Designing an antibody against RlbA

The target is RlbA, a probable ribosome maturation protein from Bacillus subtilis. Its site combines a hydrophobic patch, formed by helix, loop and strand residues, with an acidic border. Every structure and binding effect described here is computed, and none is measured.

Target sequence: MANPISIDTEMITLGQFLKLADVIQSGGMAKWFLSEHEVLVNDEPDNRRGRKLYVGDVVEIEGFGSFQVVN

Starting antibody Fv: VH: QVQLVQSGAEVKKPGSSVKVSCKASGYISPFGKDSWVRQAPGQGLEYLGIIAPFFGLKNYNEKFKGRVTITADKSTSTAYMELSSLRSEDTAVYYCARNDGKSRYSKEDSMVWGQGTMVTVSS VL: DVVMTQSPLSLPVTLGQPASISCRSSQSLRQSRRSSSLYWFQQRPGQSPRRLIYKLSNRDSGVPDRFSGSGSGTDFTLKISRVEAEDVGVYYCMQQSYSYMTFGQGTKLEIK

Heavy and light chain residues carry the prefixes H: and L:, and target residues have none. Numbering runs sequentially along each chain and follows no antibody scheme.

At the start, H:F31 lies against W32 and E36, while CDR-H2 covers hydrophobic residues including M29, F33 and F64. The light chain reaches the acidic D43 and E62. Each design makes swaps in the incumbent, the best design so far, and is compared with it.

Problem 1. What does L:R30K + L:M101I do?

Solution. The modelled interaction stays about the same, and the starting design remains the incumbent. In CDR-L1, lysine preserves arginine's positive charge and its salt bridge to D43. Neither residue at L:101, in CDR-L3, makes a lasting contact. Elsewhere, H:S103 gains a hydrogen bond to E36, while L:K55 loses its salt bridge to E62.

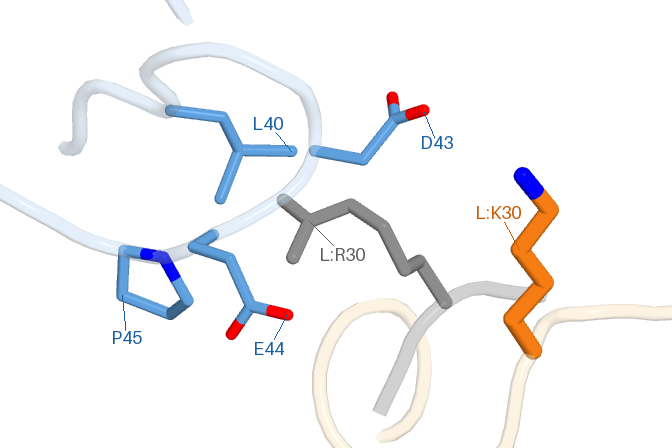
L:R30K beside L40, D43, E44 and P45, with the old side chain gray, the new one orange and target residues blue. Throughout, dashed lines are the polar contacts of just the one model drawn; a bond that most other predictions lack is treated as absent in the text.

Problem 2. How does H:G56D fare?

Solution. The modelled interaction gets stronger, and this design becomes the incumbent. Neither glycine nor aspartate holds on to the target, so contacts do not explain the gain. The position lies between H:F55 and H:L57 in CDR-H2, and replacing a flexible glycine may steady that loop.

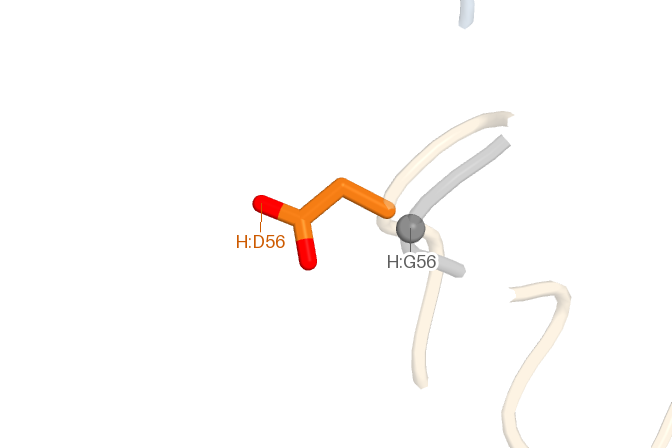
H:G56D, with no target residue near enough to show.

Problem 3. What follows from L:S36M + L:S97D?

Solution. The modelled interaction is essentially unchanged, so neither swap is kept. L:S36 brushes E38 and E62, and methinine's predecessor thus has only a faint contact to lose. L:D97 just reaches E60, where serine has no regular contact. Elsewhere, CDR-H3 gains contacts with W32 and E36, perhaps offset by losses such as the salt bridge from L:K55 to E38.

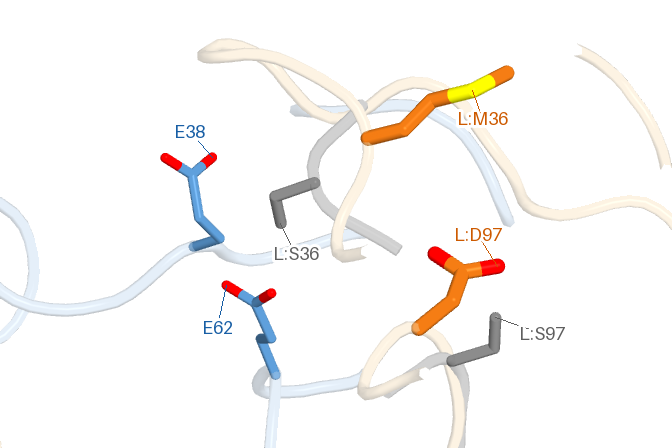
L:S36M + L:S97D, shown with E38 and E62.

Problem 4. What is the effect of L:R34G?

Solution. The modelled interaction gets slightly weaker, and the incumbent stays. This CDR-L1 position has no lasting contact before or after, so the effect is probably indirect. Glycine may loosen the loop: L:Y39 and L:Q96 let go of E62, while L:S37 picks up a hydrogen bond to it.

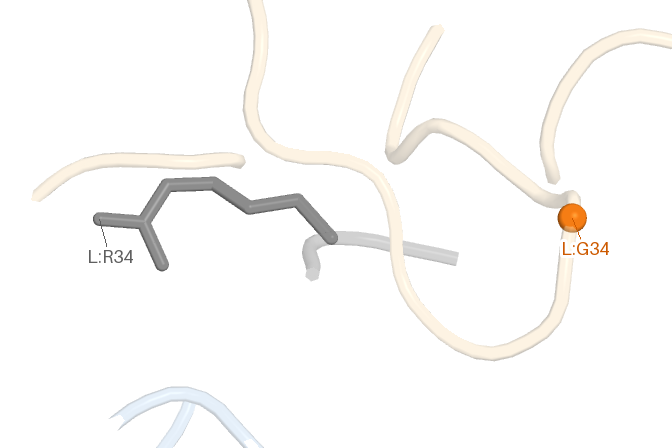
L:R34G, with no target residue within drawing range.

Problem 5. What happens with H:L57R?

Solution. The modelled interaction weakens, and the swap is dropped. Leucine nestles against V23, F33 and F64. With arginine the antibody sits differently, and the new side chain forms a salt bridge with E38, rests on S35 and hydrogen-bonds to the backbone of L34 and H37. These polar contacts apparently cannot replace leucine's fit in the hydrophobic patch.

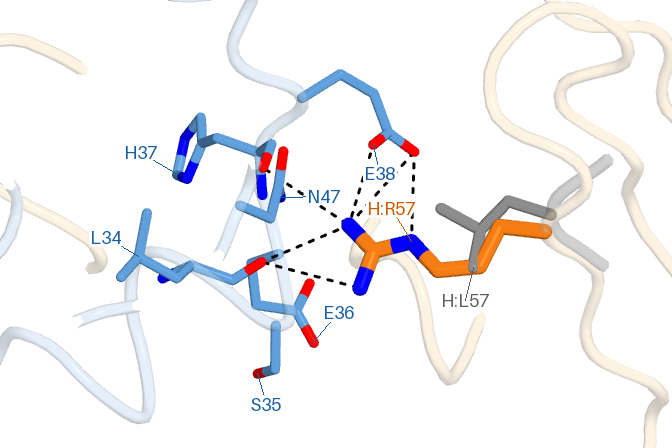
H:L57R, shown with L34, S35, H37 and E38.

Problem 6. How does H:F31I compare with the incumbent?

Solution. The modelled interaction becomes far weaker, so phenylalanine stays. Its ring in CDR-H1 lies against W32 and E36, whereas the isoleucine design cannot be placed reliably on the target. Both side chains are hydrophobic, which suggests that a flat ring suits the tryptophan better than a shorter, branched group.

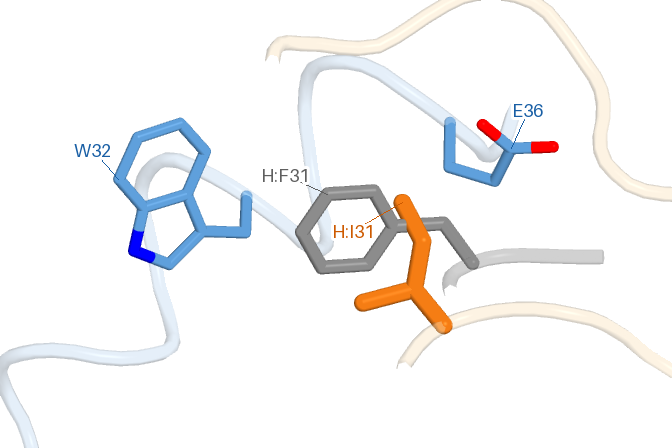
H:F31I beside W32 and E36.

Problem 7. What does H:G101L + L:S99G do?

Solution. The pair weakens the modelled interaction and is set aside. In the incumbent, H:G101 in CDR-H3 grazes E36 and L:S99 in CDR-L3 grazes G63. The new placement is too uncertain to read contacts from. Leucine might crowd the interface or restrict the loop, but this design cannot separate the swaps.

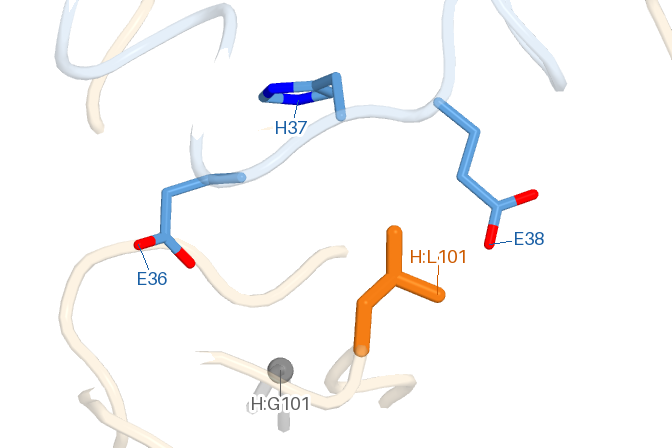
H:G101L, shown with E36, H37 and E38.

Problem 8. What about H:K33D + H:G101L + L:S99G?

Solution. The modelled interaction gets far weaker, and the incumbent stands. H:K33 hydrogen-bonds to the backbone of E36 and leans on F64, but the new design has no dependable placement. Only H:K33D distinguishes it from the previous design, so aspartate appears costly in this setting, possibly because it adds negative charge near E36.

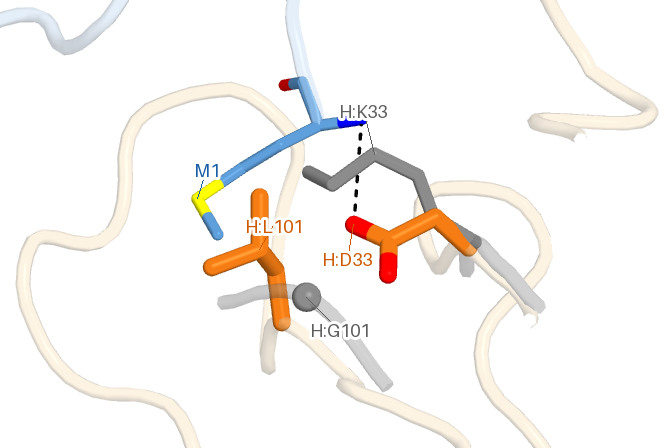
H:K33D + H:G101L, shown with M1.

Problem 9. How does H:K33D + H:F54A + H:G101L + H:S103T fare?

Solution. The modelled interaction is far weaker, and nothing is kept. Besides the swaps at H:33 and H:101, this design removes the H:F54 ring that covers M29 and alters H:S103, which has no regular contact. The resulting contacts are unresolved. Losing the ring plausibly hurts, but no single swap can be blamed.

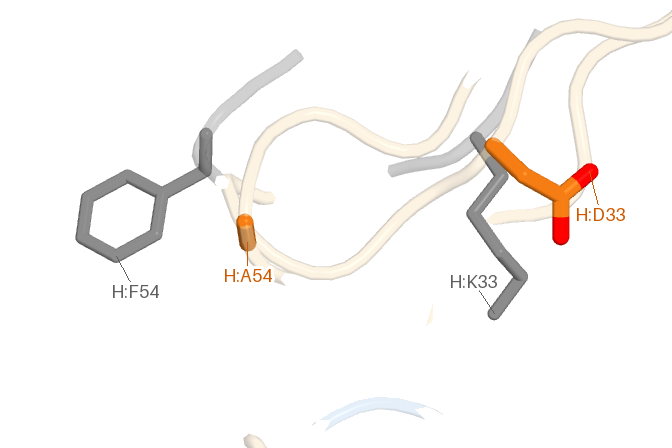
H:K33D + H:F54A, with no target residue near enough to show.

Problem 10. What comes of H:D109G + L:R33E + L:Q96T + L:Y98R?

Solution. The modelled interaction strengthens, and all four swaps enter the incumbent. Where L:Q96 rests against E62, threonine hydrogen-bonds to it and adds a backbone-to-backbone hydrogen bond with G63. Its short side chain may let CDR-L3 settle closer. L:Y98 skims E60, G63 and G65, and arginine skims only E60. L:R33E gives up a salt bridge to D43, while H:109 has no lasting contact either way. The new hydrogen bonds are a plausible cause, though the gain belongs to the group.

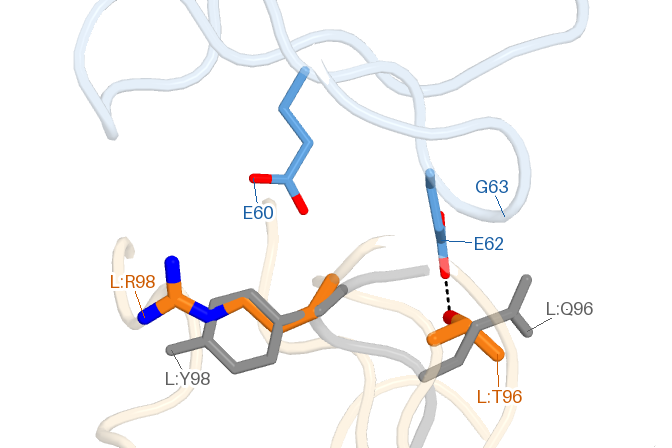
L:Q96T + L:Y98R beside E60, E62 and G63.

Problem 11. What is the effect of L:Q31D + L:S99G?

Solution. A slightly stronger modelled interaction makes this the incumbent. Neither old residue has a lasting contact, and of the new ones only L:G99 brushes the target, at G65. Elsewhere, H:K33 regains a hydrogen bond to the E36 backbone, while L:K55 loses a salt bridge to E62. Since L:S99G is tolerated here, suspicion for design 7 shifts toward H:G101L, although the surrounding sequence differs.

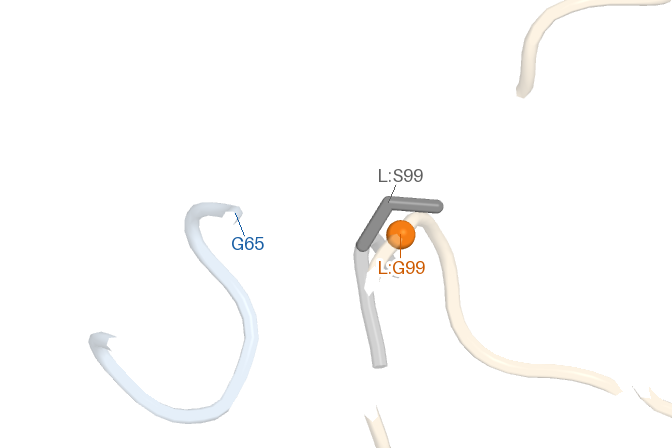
L:S99G beside G65.

Problem 12. What happens with H:I50Y + H:K58M + L:T96R + L:S97K?

Solution. The modelled interaction gets far weaker, and the set is discarded. In the incumbent, H:I50 presses on F64 and L:T96 hydrogen-bonds to E62, while H:K58 and L:S97 only skim F64 and E60, respectively. No trustworthy placement emerges afterward. Tyrosine and arginine may be too bulky for these close contacts, but neither is tested alone.

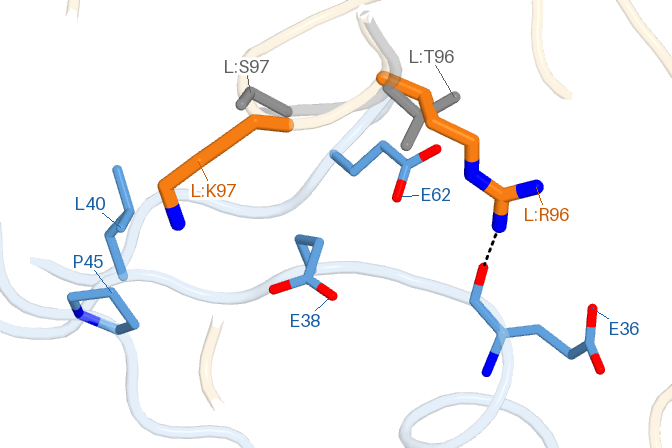
L:T96R + L:S97K, shown with E36, E38, L40, P45 and E62.

Problem 13. What does H:K58T + H:S103T do?

Solution. The modelled interaction grows slightly stronger, and both swaps carry forward. H:58 grazes F64 before and after, and H:103 remains without a regular partner. Elsewhere, L:R30 gains a salt bridge to D43 and H:K33 stops resting on H37. The swapped residues' own contacts do not account for the gain.

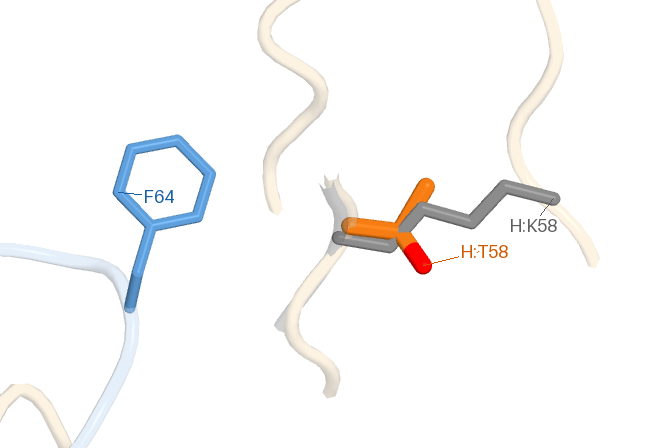
H:K58T beside F64.

Problem 14. How does H:K33T + H:N59L + L:K55H + L:G99K fare?

Solution. These swaps leave the modelled interaction far weaker, so the incumbent stays. They replace H:K33 and H:N59, which both touch F64 and hydrogen-bond to the backbones of E36 and G63, respectively. They also replace the lysine paired with E38 and put a long side chain where glycine skims E60 and G63 to G65. The new contacts cannot be read with confidence, so lost polar bonds and crowding are both possible causes.

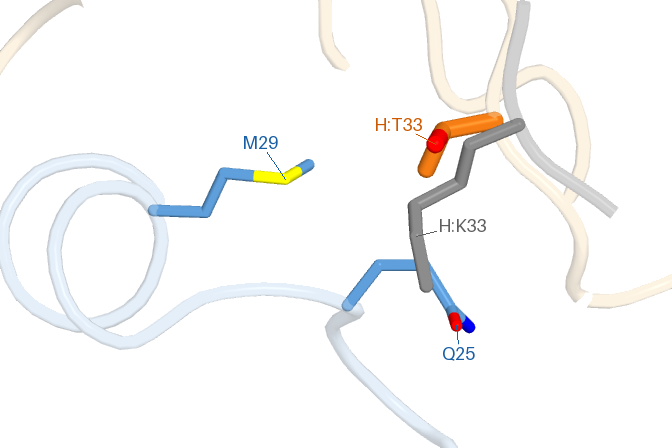
H:K33T, shown with Q25 and M29.

Problem 15. What follows from H:K33D + H:N99R + L:M101I?

Solution. The modelled interaction gets stronger, and all three swaps are adopted. H:D33 keeps lysine's contact with F64 but hydrogen-bonds to H37 instead of the E36 backbone. H:R99 in CDR-H3 forms a salt bridge with E36, and L:I101 just reaches G63, where neither old residue has a lasting contact. The arginine may offset the aspartate's charge, which could explain the contrast with designs 8 and 9. However, those also carry H:G101L and lack the swaps adopted since.

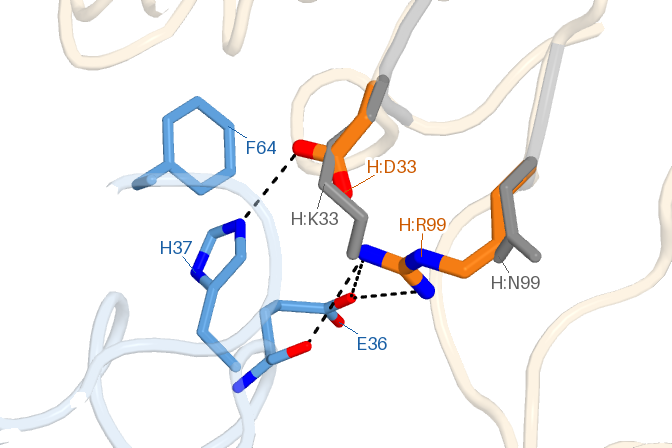
H:K33D + H:N99R beside E36, H37 and F64.

Design 15 is the best overall. Its modelled interaction is far stronger than the starting design's, and its interface is predicted with moderate confidence.

Final sequence: VH: QVQLVQSGAEVKKPGSSVKVSCKASGYISPFGDDSWVRQAPGQGLEYLGIIAPFFDLTNYNEKFKGRVTITADKSTSTAYMELSSLRSEDTAVYYCARRDGKTRYSKEGSMVWGQGTMVTVSS VL: DVVMTQSPLSLPVTLGQPASISCRSSQSLRDSERSSSLYWFQQRPGQSPRRLIYKLSNRDSGVPDRFSGSGSGTDFTLKISRVEAEDVGVYYCMQTSRGYITFGQGTKLEIK

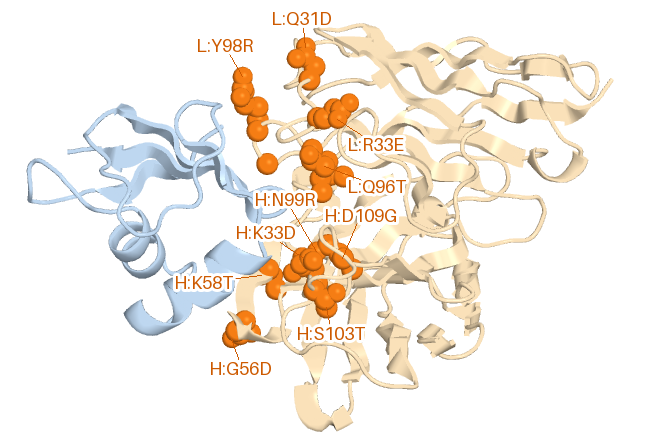
The final complex, with the target pale blue, the antibody pale orange and side chains that differ from the start as orange spheres.

The predictions favor a hydrophobic heavy chain core: an aromatic ring at H:31 against W32, leucine at H:57 against V23, F33 and F64, phenylalanines at H:54 and H:55 over M29, and H:I50 and H:A52 against F64. The evidence is clearest for H:31 and H:57, each tested alone.

Around that core, they favor positive side chains that meet particular acids, with H:R99 at E36, H:K102 and L:K55 at E38, L:R30 at E60 and L:R98 at D43. Short polar residues supply hydrogen bonds, from H:D33 to H37, H:N59 to G63 and L:T96 to E62. Aspartate is also preferred to glycine at H:56, despite having no lasting contact.

They disfavor arginine in the hydrophobic patch at H:57 and isoleucine in place of the H:31 ring. Less certainly, because those swaps come in groups, they argue against added bulk at H:50, H:101, L:96 and L:99.